The target is a SocA family protein from Bacteroidota. The site runs across helices, short stretches of strand and the loops around them, mixing exposed hydrophobic side chains with polar groups and open backbone.

Target sequence: MGNNHFNVDKSKAVLLYIAKQLGKVDLHKLFKILYFAEKKHLSIYGRLIVNDTYFAMKNGPVPSYIYDILKAIKGQGLVLKEVHDSFSAAFEYLDNNTIIAKEDPNMDYLSQSAISCLTESIFENKDLCFNTLSDKSHDIAWNNPRPDNSMDMYKIALAADANIEMLKYISEVEENRNLEFV

The starting design, a 66-residue minibinder: QPSSSDLSEEERFRRVRRKRFIEFMIEELMSGSATEVLFLPSSSDEEDIELLEYFLSLKKEAKKKQ

Co-folded model of the target and the binder:
Amino acid sequence: MGNNHFNVDKSKAVLLYIAKQLGKVDLHKLFKILYFAEKKHLSIYGRLIVNDTYFAMKNGPVPSYIYDILKAIKGQGLVLKEVHDSFSAAFEYLDNNTIIAKEDPNMDYLSQSAISCLTESIFENKDLCFNTLSDKSHDIAWNNPRPDNSMDMYKIALAADANIEMLKYISEVEENRNLEFV
Amino acid sequence: QPSSSDLSEEERFRRVRRKRFIEFMIEELMSGSATEVLFLPSSSDEEDIELLEYFLSLKKEAKKKQ
Repeated sequence: MGNNHFNVDKSKAVLLYIAKQLGKVDLHKLFKILYFAEKKHLSIYGRLIVNDTYFAMKNGPVPSYIYDILKAIKGQGLVLKEVHDSFSAAFEYLDNNTIIAKEDPNMDYLSQSAISCLTESIFENKDLCFNTLSDKSHDIAWNNPRPDNSMDMYKIALAADANIEMLKYISEVEENRNLEFV
Repeated sequence: QPSSSDLSEEERFRRVRRKRFIEFMIEELMSGSATEVLFLPSSSDEEDIELLEYFLSLKKEAKKKQ
């Protein structure tokens, strides 16, 4: 249920924040920097920054809705007009896999906790090469996905070295979410 | 001699992701947060057409509930 509340505008602001800091960024680096920020945020605050579902793809975790939207603005697939127009105004492809930000992020969607985790991840990872980023992202959550290849938030928290109290909290939140909708 | 099931693991996962994205779009249309679906020219294969037809039928059902 938490992952079912995907906020398009917040996701756009997060991606713009990363892309603005980097000037231009390929999608692989963008997704790894986002994932590492998500791990930090989940381990400290018990929730993701962007409520997307991450899939354990060959070169590391990929946020599924975000990836589909970014492919759509390149001219691939089905998309809501409102989402397409919003992201097309926000981003421009320089080549098949590299984008730049065309606008500033709407900071109203970015909490101090999100900014802190995003900024730390950008600093740590911006200069890492493709293979280093991929290898770093091949954590226990990536290695142990669900049968449909989606990554489990509890295992992401475990991979992020969340302490036992946080792991219990995350488990309880997931259980309570399921019970509310039985 | 590979079978279609051997080719389908990555295809299975791609179908899961695409179906989830279609469901997200349906939710946005049903809530009124979005009003229109774009069919982009590079996605003209038969599978994309089938997904579009499925999606349009669900939008029709959603309009009847409003």

The binder lays its first helix across the site, from the target's D148 and N149, past F55 and Y65, to L78, V79 and L80. A short binder strand then pairs with the target's backbone, and a second helix reaches back to target L78. All the structures here are predicted, and every effect on binding is a computational judgment of the modelled interface, with nothing measured.

The first trial is R20A, in the first helix, where the arginine hydrogen-bonds to target T53 and packs against T53 and F55. The change is predicted to hurt. Alanine makes a backbone hydrogen bond to target Y65, and binder R17 gains a salt bridge to target D68 while nearing the like-charged K71. These apparently cannot replace a long side chain that both packs and donates hydrogen bonds.

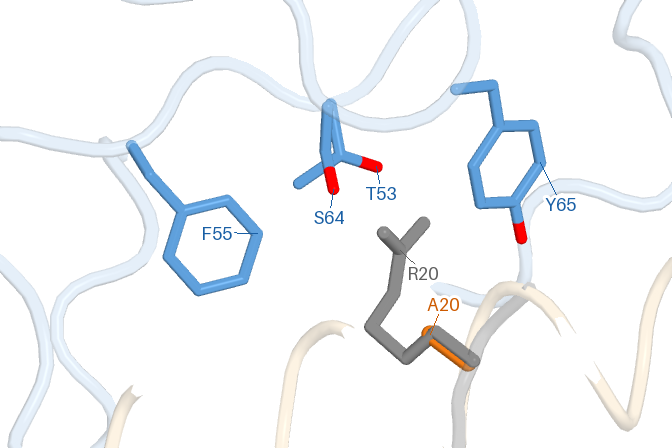
R20A beside target T53, F55, S64 and Y65, with the old side chain in gray, the new one in orange and target residues in blue. Throughout, dashed lines are the polar contacts of just the one model drawn; the discussion ignores those that don't recur across predictions.

F13W changes a phenylalanine near the start of that helix, resting on target D148 and N149. The modelled result is no real change in binding, so it is not kept. Tryptophan touches the same residues, suggesting that this polar loop has room for a larger ring but little to offer it.

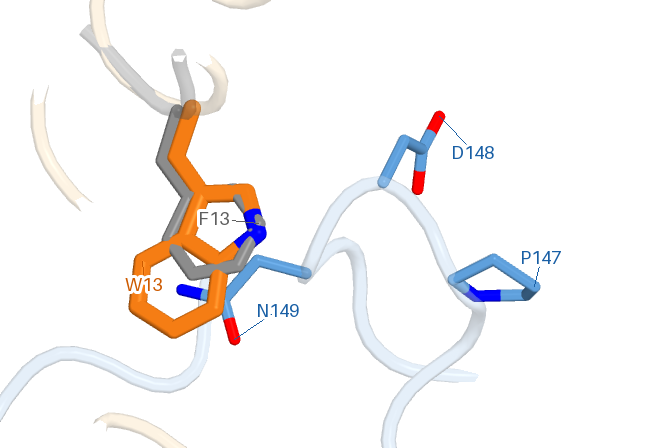
F13W with target P147, D148 and N149.

T35V/V37Y/S43Y alters the strand and its flanking loops. T35 hydrogen-bonds to target E82, V37 grazes V79 and L80, and S43 lies against G77. The variant's predicted affinity falls far behind that of the running best, and no reliable bound arrangement emerges. Lost hydrogen bonding or crowding by the tyrosines could be responsible, but the mutations cannot be separated.

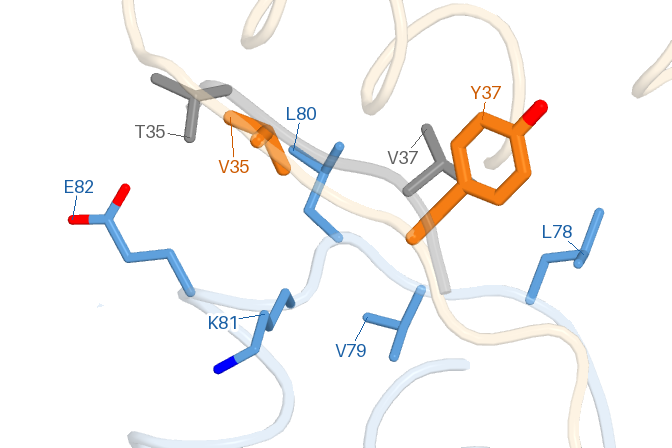
T35V and V37Y with target L78 through E82.

In V16T/V37H, one valine packs on target F55 and D148, and the other is the strand residue skimming V79 and L80. The calculations indicate that the pair strongly disfavors complex formation, and the binder's placement becomes uncertain. Both mutations add polarity near hydrophobic surface, a plausible cost, though either could dominate.

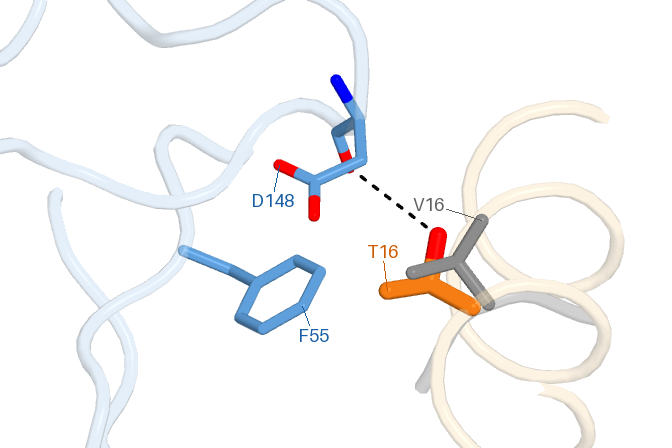
V16T with target F55 and D148.

E28K/P41G changes a helix glutamate lying against target L80 and a loop proline with no stable contact. The pair seems to help predicted binding and becomes the running best. Lysine still packs on L80, while glycine brushes target G75 and G77. A more flexible loop may settle better there, or the charge reversal may matter; neither is tested alone.

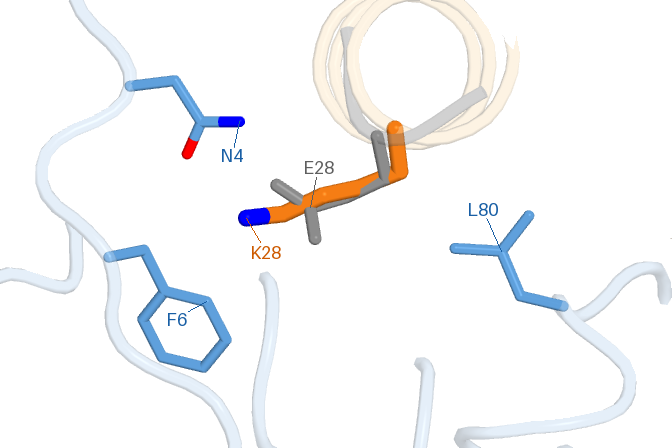
E28K with target N4, F6 and L80.

F24A takes the ring off a first-helix residue that packs among target F6, V8 and Y65. This gives a much worse binder by prediction, with no convincing docked structure. A methyl group presumably cannot fill this largely aromatic patch, which marks F24 as a likely anchor.

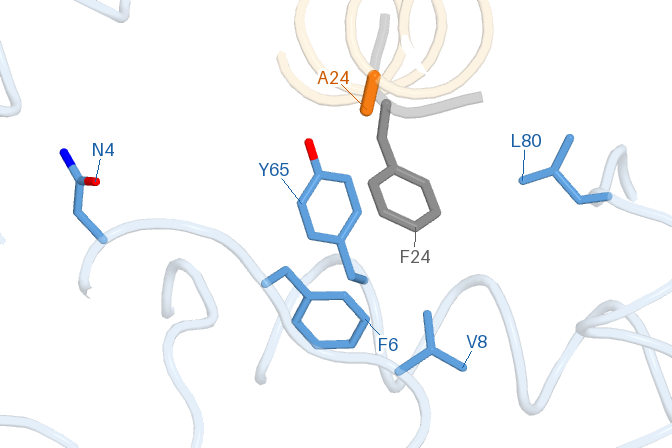
F24A with target N4, F6, V8, Y65 and L80.

K60A lies in the second helix, where the lysine has no lasting contact with the target. Its computed affinity comes out about even with the running best, and it is set aside. Alanine makes no contact either. Binder F21, I22 and L40 pick up packing on target V79, L78 and Q76 respectively, without evident benefit.

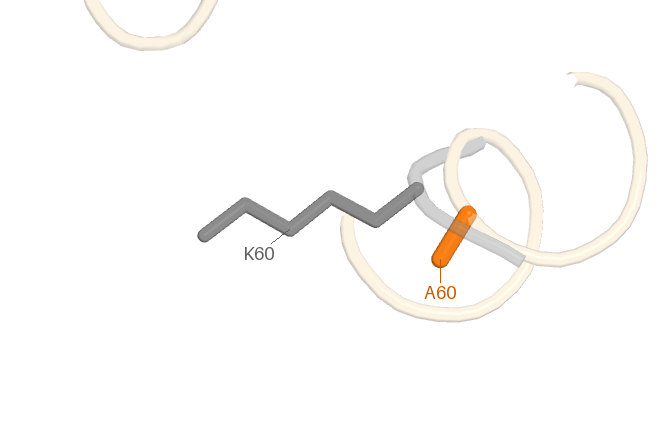
K60A, with the old binder laid onto the new pose and no target residue close enough to draw.

R17W/G41Y/D45S replaces a helix arginine that packs on target F55 and M57, the loop glycine near target G75 and G77, and an aspartate just reaching G77. In the calculations, the combination weighs heavily against complex formation and leaves no trustworthy pose. Either large ring might be hard to accommodate, but no single mutation can be blamed.

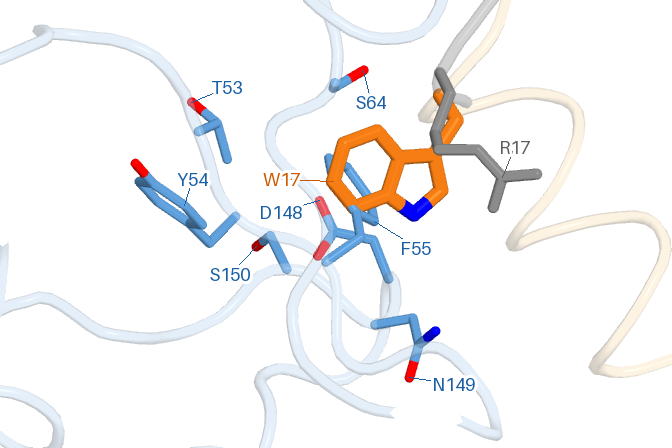
R17W, with the variant laid onto the earlier design's pose, near target T53, F55, S64 and D148.

K59L changes another second-helix lysine that makes no steady target contact. It appears to improve predicted binding and is carried forward. Leucine also stays off the target. Elsewhere, binder R20 gains a backbone hydrogen bond to target Y65 and F21 packs on V79, while R17 approaches target K71 and I49 leaves L78. Any benefit is probably indirect, perhaps through the binder's own packing.

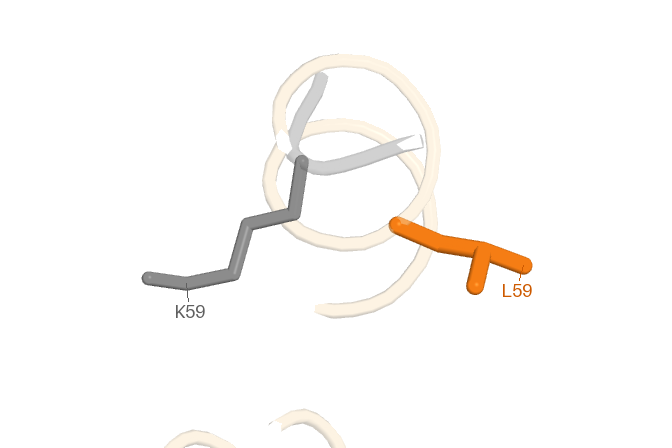
K59L, with the old binder laid onto the new pose and no target residue near enough to show.

K19I sits in the first helix, at a position with no consistent target contact. It yields a far weaker binder in the prediction. Isoleucine makes no contact either, and among several small shifts, binder R20 loses its backbone bond to target Y65. The contacts do not explain so large a drop; a β-branched hydrophobic residue may suit this part of the helix poorly.

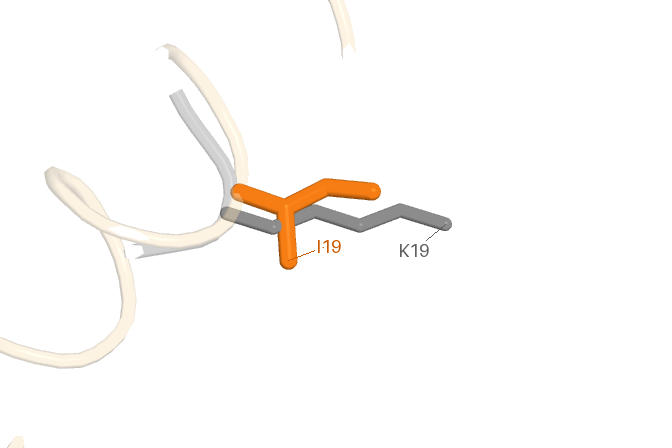
K19I, with no target residue close enough to draw.

F13L returns to the phenylalanine on target D148 and N149. Set against the running best, its predicted affinity comes out behind. Leucine keeps both contacts, and binder R12 gains a hydrogen bond to the backbone of target P147. The smaller side chain may cover the loop less well in this background, though the contacts show no clear cause.

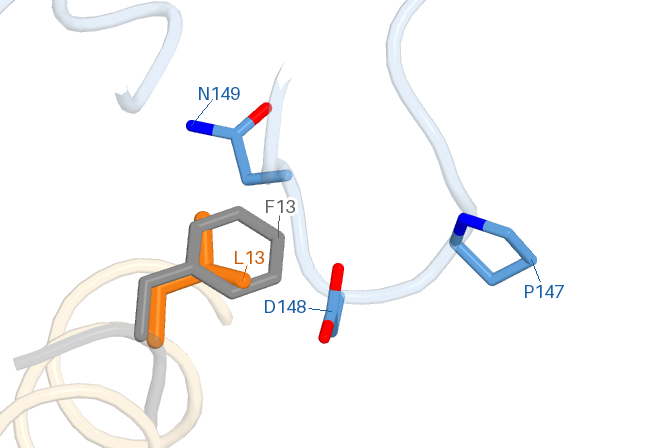
F13L with target P147, D148 and N149.

M25D changes the first-helix methionine that lies across target L78, V79 and L80. The calculations have it sharply disfavoring the complex, and the binder finds no dependable position. Burying a carboxylate against these hydrophobic residues would mean stripping away its water with nothing to compensate, the likely reason.

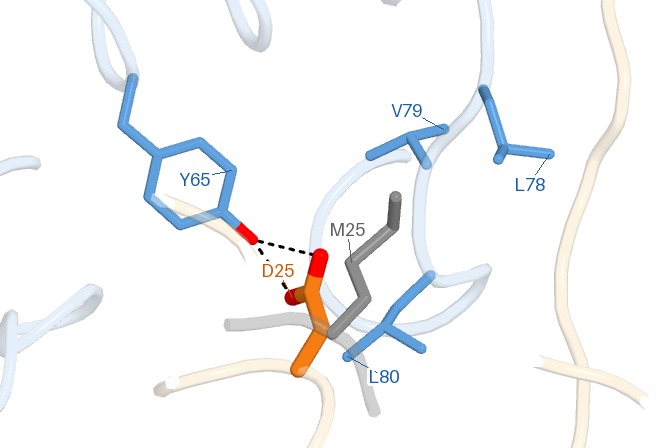
M25D with target Y65, L78, V79 and L80.

M25I puts a branched side chain in place of the same methionine. It seems to do little to predicted binding, so methionine stays. Isoleucine retains the packing on target L78, V79 and L80, although binder T35 loses its hydrogen bonds to target E82. Taken with the aspartate, this suggests that hydrophobic character matters more here than exact shape.

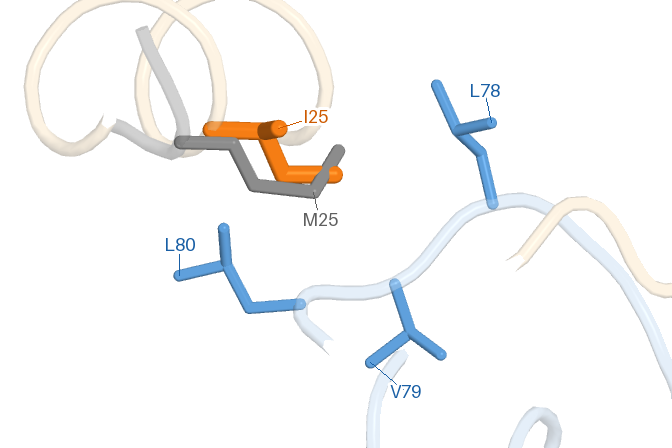
M25I with target L78, V79 and L80.

E11Q neutralizes a first-helix glutamate that has no regular contact with the target. The modelled result is a better binder, which becomes the running best. Glutamine does not engage the target either, and binder E23 merely loses its packing on target M1. The contacts leave the gain unexplained.

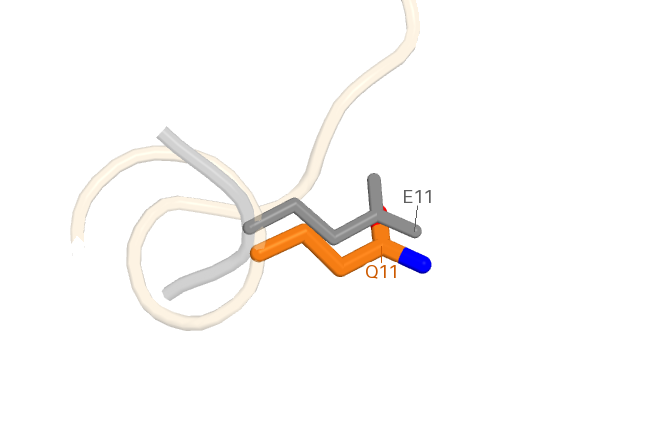
E11Q, with no target residue within drawing distance.

K19I/T35V combines the change at the noncontacting helix lysine with one at the loop threonine bonded to target E82. Its computed affinity lands far behind the running best. Neither new residue holds a target contact, so the E82 bonds are gone. Because K19I already did comparable damage alone, this says little about T35V.

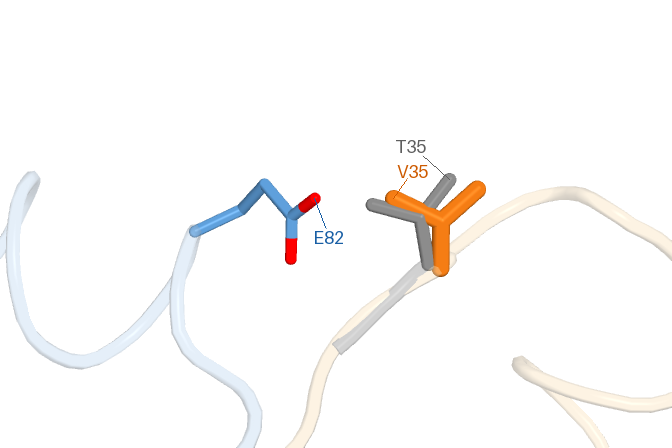
T35V with target E82.

R17H/L51Q changes the arginine that packs on target F55 and M57, near K71, and a second-helix leucine grazing target L78. The calculations indicate that the pair greatly disfavors binding. Histidine keeps only F55, and glutamine skims G77 and L78. Binder R20 gains a salt bridge to target D148 but loses T53, and F13 comes off D148. Losing arginine's reach may unsettle this end of the helix, although L51Q could contribute.

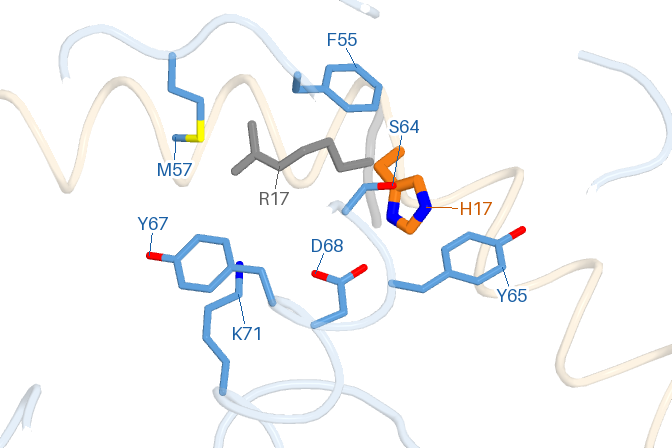
R17H with target F55, M57, S64, D68 and K71.

S4L/F13L/L29M changes a noncontacting serine near the N-terminus, the phenylalanine on target D148 and N149, and a helix leucine on target L80. Together they seem to strengthen predicted binding, and all are kept. L4 stays off the target, while L13 and M29 preserve the old contacts. Binder R17 now hydrogen-bonds to target S64, including its backbone, and forms a salt bridge with D68, though V16 leaves F55. That polar network may account for the gain. F13L alone was unfavorable, so its companions or the intervening E11Q presumably offset it or change its effect.

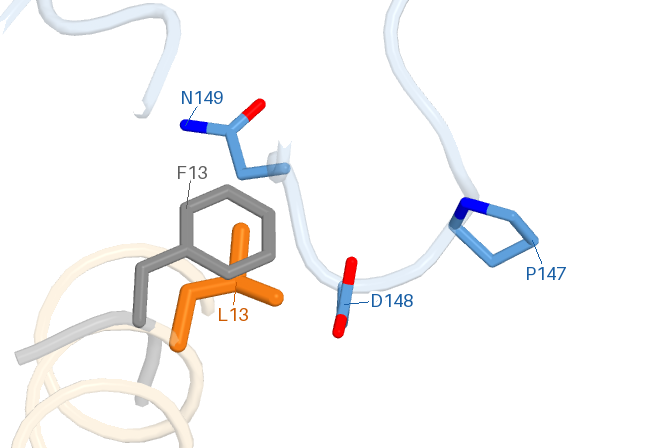
F13L with target P147, D148 and N149.

The best design overall carries S4L/E11Q/F13L/E28K/L29M/P41G/K59L. It is predicted to bind far better than the start, with a confidently modelled interface.

Final sequence: QPSLSDLSEEQRLRRVRRKRFIEFMIEKMMSGSATEVLFLGSSSDEEDIELLEYFLSLLKEAKKKQ

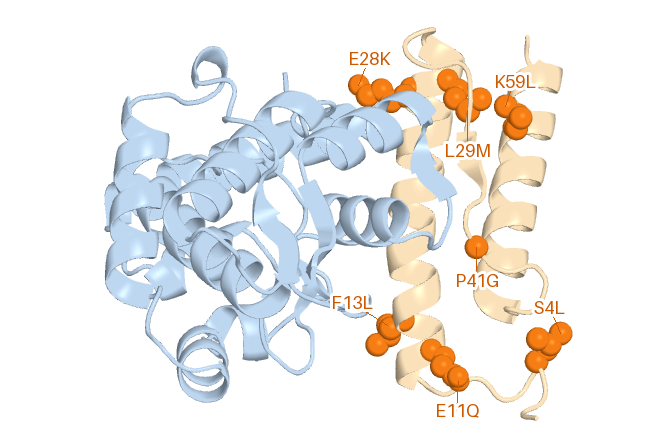
The whole final complex, with the target in pale blue, the binder in pale orange and side chains that differ from the start as orange spheres.

For this target, the predictions favor a hydrophobic helix face: phenylalanine at binder position 24 against target F6, V8 and Y65, and methionine or isoleucine at 25 over target L78 to L80. Binder F21, never varied, packs beside them. Arginine is favored at 20, reaching target T53, F55 and D148, and probably at 17, reaching S64 and D68, although 17 was only changed in combination. Position 13 accepts more than one sizeable hydrophobic side chain, depending on context. In the final model, binder E36, L38, L40 and G41 make backbone hydrogen bonds along target G77, V79 and K81, a pairing that looks worth preserving.

The predictions argue against trimming binder positions 20 or 24, putting aspartate at 25, or placing isoleucine at 19. Bulky rings at 37, 41 and 43 are suspect, though none was tested alone. Positions off the interface deserve attention too, since glutamine at 11 and leucine at 59 each improve predicted binding without a steady contact with the target.